Scientist: The target is a DUF771 domain-containing protein from Macrococcus, possibly just one domain of it: MQTLQAQIQIPPEFVLISKVEYEELLNNTLDGKFLSLKEVAEHIGCSTAYLKNEILYHPRYKEEIEKWCHFPTSSGDHYRFHAKSLYQFLDRESVKLFLKKKY

The starting minibinder is: SKEEKKEIEKYEKLFDKYLEQIKKGDPEAIEKFQDLMYAFLEKDFGPAGDKILEKFKERFEKILSQ

Computed backbone of the complex, before any changes:
Amino acid sequence: MQTLQAQIQIPPEFVLISKVEYEELLNNTLDGKFLSLKEVAEHIGCSTAYLKNEILYHPRYKEEIEKWCHFPTSSGDHYRFHAKSLYQFLDRESVKLFLKKKY
Amino acid sequence: SKEEKKEIEKYEKLFDKYLEQIKKGDPEAIEKFQDLMYAFLEKDFGPAGDKILEKFKERFEKILSQ
């Protein structure tokens, strides 16, 4: 087996980290973070109506989403999303949610 | 509010109407029902409205699964 060796200089505005360290940094920035309905819709690039109709109340996803999303029950109550769980869900389901629909 | 409740009732009647049409096999009623769900959600009637939508979505899905 033959390997190539190269000396690579990293500009001072960049750092070299492993994929494991990168994933750990992402997870740590999301620890304890909760998002509002509007924030989630803006992050995804959809309306709050689309978010509710196609994701939150979709029969396939509702049971899972309820595990990490607070659904409001009364006036003055609001949606709250556990950010880390939401992003993991979206990464897993993004193709099914957004690319399977006819335009 | 009293006007909000009256408006919600108008939507509920339309939801019921389109669900009956879907049951009878009306080919256009599915799209009309879906459009109505979005119009209702855009009104943003709050948690009570979202619960009403969930109820009608459950009925819609049950009809389609038959």
């Amino acid at each position: 087996m033959q390997t190539l060796q190269a000396q690579i200089q990293i500009p001072p505005e960049f750092v070299l980290i492993s994929k494991v360290e990168y994933e750990e940094l992402l997870n740590n920035t999301l620890d304890g973070k909760f998002l509002s309905l509007k924030e989630v819709a803006e992050h995804i690039g959809c309306s709050t109506a689309y978010l509710k109709n196609e994701i939150l109340y979709h029969p396939r996803y509702k049971e899972e989403i309820e595990k990490w999303c607070h659904f409001p029950t009364s006036s003055g109550d609001h949606y709250r999303f556990h950010a880390k769980s939401l992003y993991q869900f979206l990464d897993r389901e993004s193709v099914k949610l957004f690319l399977k629909k006819k335009y | 509010s009293k006007e909000e409740k009256k408006e919600i009732e108008k939507y509920e009647k339309l939801f019921d109407k389109y669900l009956e049409q879907i049951k009878k096999g009306d080919p256009e009623a599915i799209e009309k029902f879906q459009d109505l769900m979005y119009a209702f959600l855009e009104k943003d009637f709050g948690p009570a409205g979202d619960k009403i939508l969930e109820k009608f979505k459950e009925r819609f899905e049950k009809i389609l699964s038959q």

All structures and binding effects here are computed, not measured.

Scientist: The first variant makes the binder substitutions E42D and K57M. Glu42 rests against the target's Ala49, while Lys57 hydrogen-bonds to the target's Asn53 and lies along its Tyr57. What happens?

Colleague: The pair is predicted to impair binding severely, leaving no reliable bound structure. Methionine cannot replace lysine's hydrogen bonds, though either substitution could be responsible.

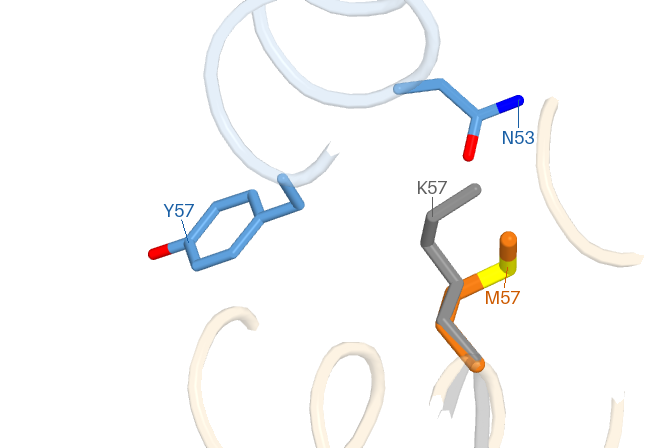
K57M overlaid on the earlier pose by target Asn53 and Tyr57, with old side chains gray, new ones orange and target residues blue. Here and below, any dashes link polar atoms that lie close in one sampled model; the text goes by what most predictions agree on, which may be fewer bonds.

Scientist: What about D50N with E54K? In binder helix 3, Asp50 forms a salt bridge with target Lys52 and a hydrogen bond with Tyr79, and Glu54 pairs with target Lys62.

Colleague: Predicted binding is greatly impaired, and the binder's placement becomes uncertain. Two negative charges facing target lysines disappear and one turns positive, probably replacing attraction with repulsion.

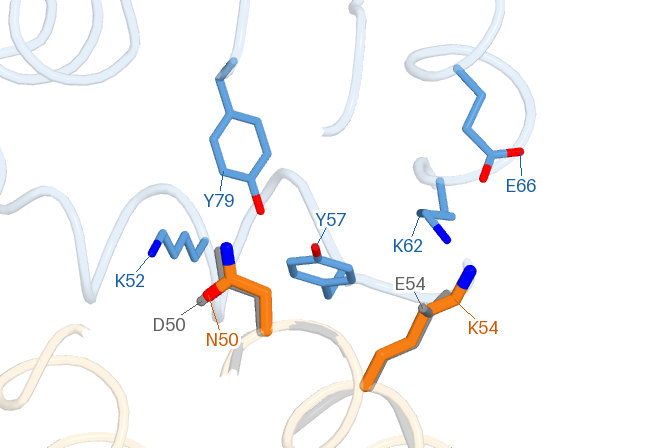
D50N and E54K overlaid on the earlier pose near target Lys52, Tyr57, Lys62 and Tyr79.

Scientist: And Q34D with F56Y? Neither Gln34 in helix 2 nor Phe56 in helix 3 contacts the target consistently.

Colleague: Together they are predicted to improve binding, so this variant becomes the template, the design that later substitutions build on. Asp34 forms a salt bridge with target Lys102, despite the like charge of target Glu54 nearby, and binder Ile30 now meets target Tyr103. Tyr56 makes no lasting contact, but its share cannot be separated.

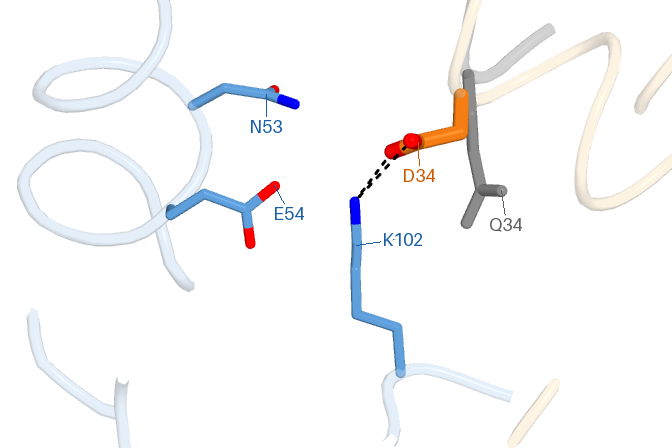
Q34D near target Asn53, Glu54 and Lys102.

Scientist: Next are D50E and E58H. Asp50 links target Lys52 and Tyr79, whereas Glu58 only grazes target Pro59.

Colleague: They are predicted to impair binding heavily, with no dependable complex. I suspect the longer acid at position 50, since Glu58 has little contact to lose.

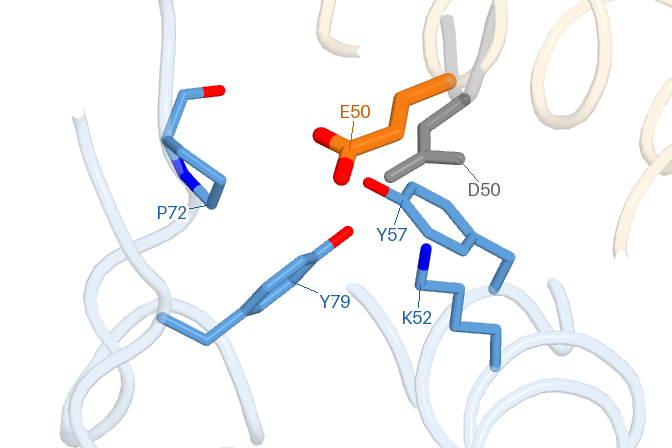
D50E overlaid on the earlier pose near target Lys52, Tyr57, Pro72 and Tyr79.

Scientist: How does E54I fare? Binder Glu54 lies against target Tyr57 and pairs with Lys62, close to the target's acidic Glu66.

Colleague: It is predicted to impair binding. Isoleucine touches Tyr57 and Lys62 but offers the lysine no polar partner, which apparently outweighs any relief from repulsion by Glu66.

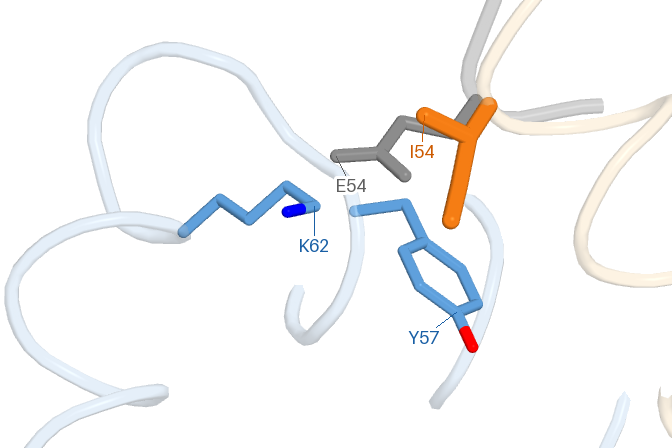
E54I beside target Tyr57 and Lys62.

Scientist: What of D34E, lengthening the acid that pairs with target Lys102?

Colleague: Predicted binding is essentially unchanged, and the template keeps Asp34. Glu34 holds no consistent contact, and binder Ile30 leaves target Tyr103. The Lys102 salt bridge therefore seems dispensable here, or its loss is offset by escaping target Glu54.

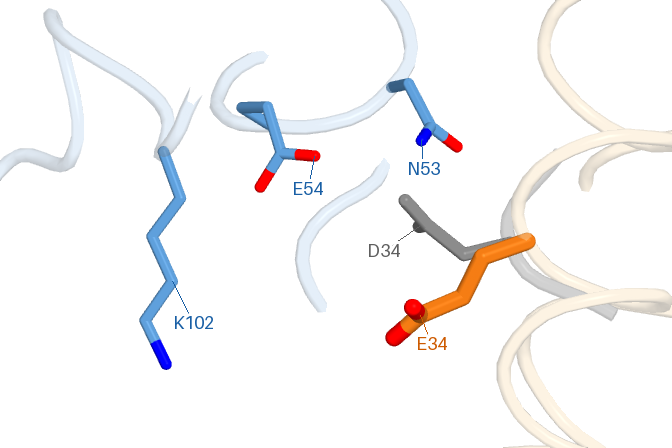
D34E near target Asn53, Glu54 and Lys102.

Scientist: Now take E42M with D50A. Glu42 only brushes target Ala49, and Asp50 bonds to target Lys52 and Tyr79.

Colleague: The prediction is sharply impaired binding, without a credible bound arrangement. Alanine can make neither of aspartate's bonds, which is the likelier cause, although Met42 may contribute.

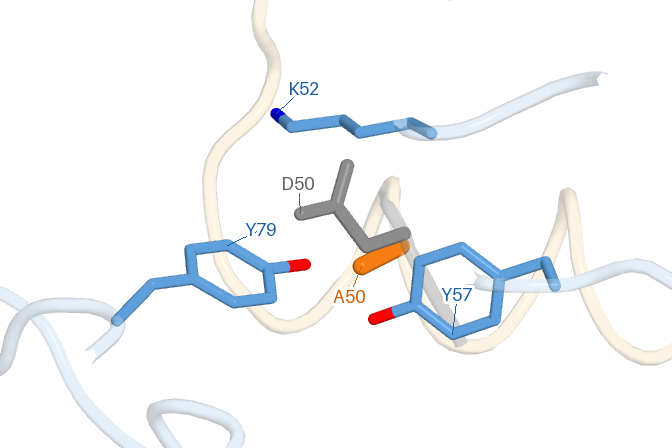
D50A overlaid on the earlier pose near target Lys52, Tyr57 and Tyr79.

Scientist: And D50E alone? Besides those two bonds, Asp50 nestles against target Tyr57.

Colleague: Even this is predicted to impair binding drastically, and no convincing complex emerges. Glutamate keeps the charge but adds a methylene, so the site appears to need the carboxylate at aspartate's exact reach.

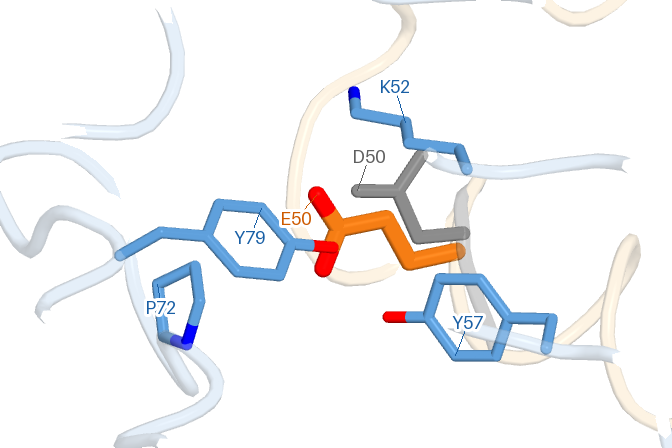
D50E overlaid on the earlier pose among target Lys52, Tyr57, Pro72 and Tyr79.

Scientist: In helix 2, what do Y38I and L41W do? Tyr38 covers target Ala49, Tyr50 and Asn53 and hydrogen-bonds to Glu54. Leu41 sits against target Ala49, Lys52 and Asn53.

Colleague: They are predicted to impair binding profoundly, leaving the docking unresolved. Isoleucine lacks the ring and hydroxyl, and tryptophan may overfill leucine's space. Either could spoil the fit against this target helix.

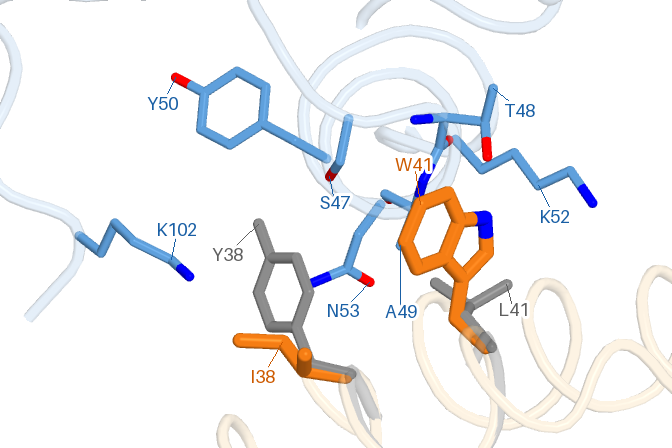
Y38I and L41W overlaid on the earlier pose near target Ala49, Tyr50, Lys52 and Asn53.

Scientist: Then comes I52V, at a helix 3 position with no regular target contact.

Colleague: This is predicted to improve binding, and it joins the template. Val52 also stays off the target, but binder Asp34 and Tyr38 gain hydrogen bonds to target Asn53, and binder Leu53 takes over from Leu41 against target Lys52. Perhaps the smaller side chain lets the binder's helices settle differently.

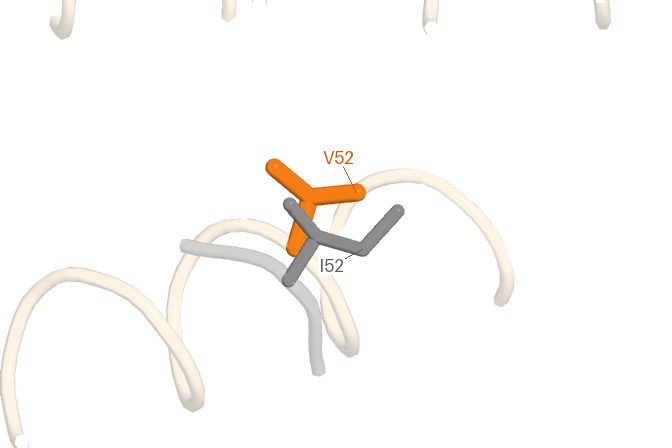
I52V, with no target residue close enough to draw.

Scientist: What about D34A with L41E? Asp34 now hydrogen-bonds to target Asn53, and Leu41 touches that residue and Ala49.

Colleague: Binding is predicted to be badly impaired, with no trustworthy placement. Alanine gives up the hydrogen bond, while glutamate puts a charge into a nonpolar contact. Both are plausible causes.

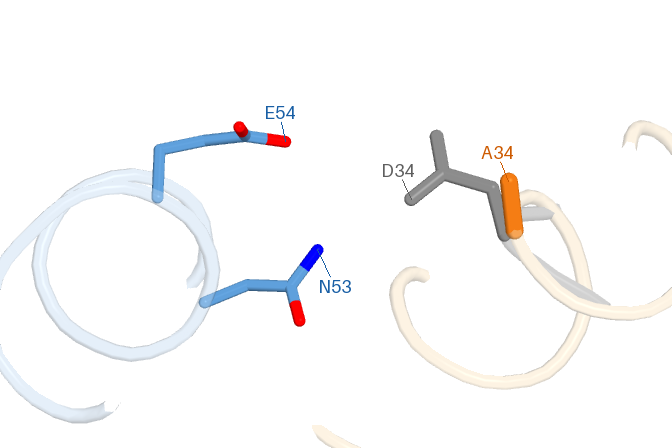
D34A overlaid on the earlier pose near target Asn53 and Glu54.

Scientist: How does E54I behave on this template, where Glu54 still meets target Tyr57 and Lys62?

Colleague: Again it is predicted to impair binding. Ile54 touches only Tyr57, and binder Asp50 loses its packing against target Lys52. Hydrophobic contact seems a poor exchange for a polar bond to Lys62.

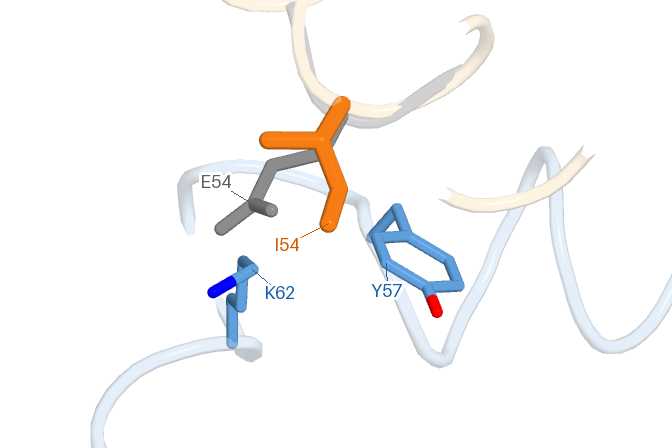
E54I near target Tyr57 and Lys62.

Scientist: Consider L53A with E54Q. Leu53 leans on target Lys52 and Tyr57, and Glu54 pairs with target Lys62 near Glu66.

Colleague: The combination is predicted to improve binding, and both enter the template. Gln54 hydrogen-bonds to Lys62 and contacts target Tyr57 and Phe71. Ala53 keeps only Tyr57, to which binder Asp50 gains a hydrogen bond, though two bonds to target Asn53 lapse. Glutamine may satisfy Lys62 without repelling Glu66, and alanine may allow a closer approach, but neither is tested alone.

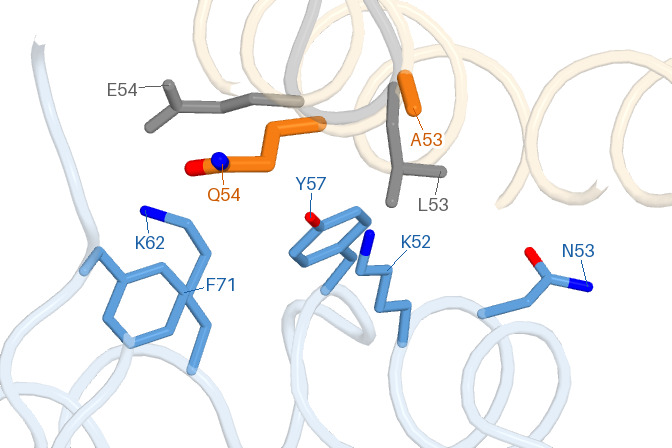
L53A and E54Q among target Lys52, Asn53, Tyr57, Lys62 and Phe71.

Scientist: And D34Q with D50Q? Asp34 engages target Asn53, Lys102 and Tyr103, while Asp50 engages target Lys52, Tyr57 and Tyr79.

Colleague: A large impairment of binding is predicted, and the complex is poorly defined. Neither glutamine can form a salt bridge. Position 50 is the stronger suspect, because the starting design docks with Gln34.

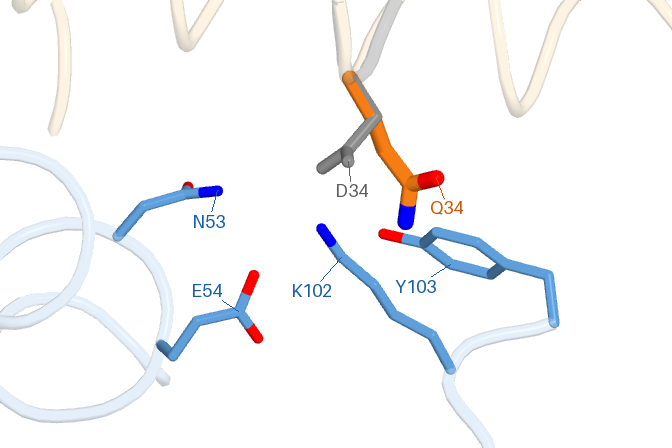
D34Q overlaid on the earlier pose near target Asn53, Glu54, Lys102 and Tyr103.

Scientist: What follows from L41V with Q54F? Leu41 touches target Ala49, Lys52 and Asn53. Gln54 bonds to target Lys62 beside Tyr57 and Phe71.

Colleague: These are predicted to impair binding substantially, though the binder still docks. Val41 falls short of Asn53, and Phe54 touches Tyr57 and Lys62 but loses the hydrogen bond and Phe71. Both losses may matter, and a new salt bridge from binder Asp44 to target Lys52 does not make up for them.

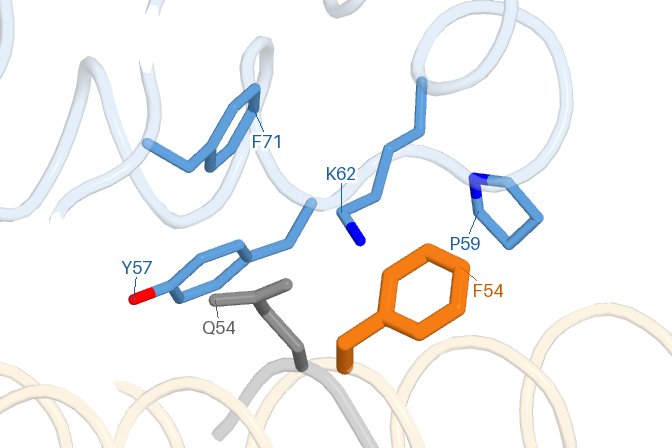
Q54F near target Tyr57, Pro59, Lys62 and Phe71.

Scientist: How about Q54D alone, changing the amide that meets target Tyr57, Lys62 and Phe71?

Colleague: It is predicted to impair binding. Asp54 forms a salt bridge with Lys62 but misses Phe71, and Tyr57 loses its contact with binder Ala53 and its hydrogen bond to Asp50. Length and fit seem to count for more here than charge pairing.

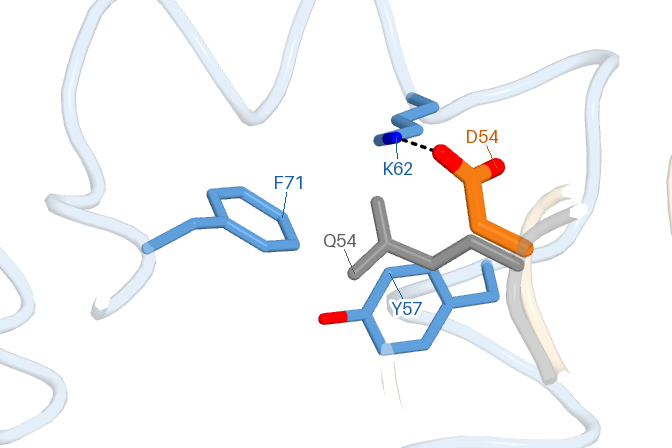
Q54D near target Tyr57, Lys62 and Phe71.

Scientist: And K57M by itself? Lys57 hydrogen-bonds to the backbone of target Asn53 and lies against Tyr57 and His58.

Colleague: Predicted binding is strongly impaired. Met57 retains only target Tyr57, and binder Glu61 loses its packing against His58. Methionine has similar length but no amino group, so the backbone bond probably anchors this region.

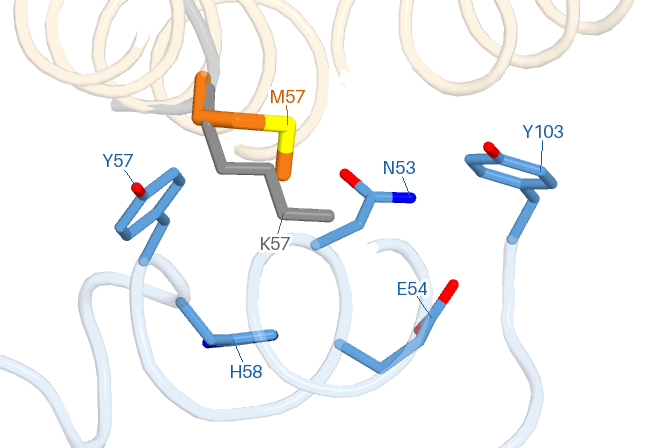
K57M near target Asn53, Glu54, Tyr57, His58 and Tyr103.

Scientist: Which design comes out best overall?

Colleague: The template carrying Q34D, I52V, L53A, E54Q and F56Y, which is predicted to bind far better than the start: SKEEKKEIEKYEKLFDKYLEQIKKGDPEAIEKFDDLMYAFLEKDFGPAGDKVAQKYKERFEKILSQ

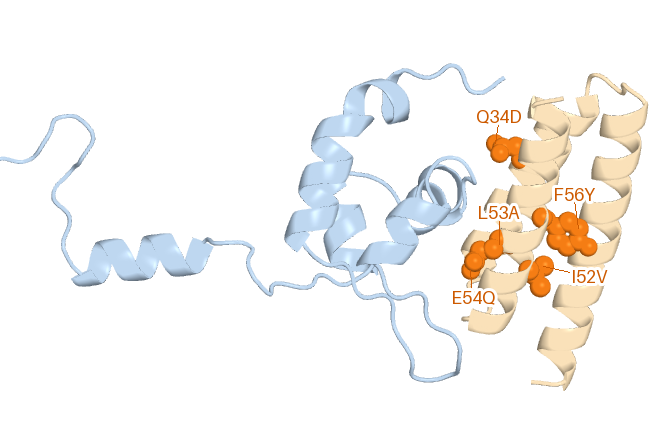
The final complex, with the target pale blue, the binder pale orange and side chains that differ from the start as orange spheres.

Scientist: So what does this target want from a binder?

Colleague: On binder helix 3, the predictions favor aspartate at 50 for target Lys52, Tyr57 and Tyr79, and lysine at 57 for the backbone of target Asn53. At 54 they favor a long polar side chain reaching target Lys62, best of all glutamine accompanied by Ala53. Valine at 52 seems to help indirectly.

On helix 2, they favor keeping Tyr38 and Leu41 against the target's Ala49 to Asn53 stretch, though both are only changed in pairs. An acid at 34, near target Lys102, suits the site, with either length tolerated. They disfavor even glutamate at 50, methionine at 57, and hydrophobic or short acidic side chains at 54.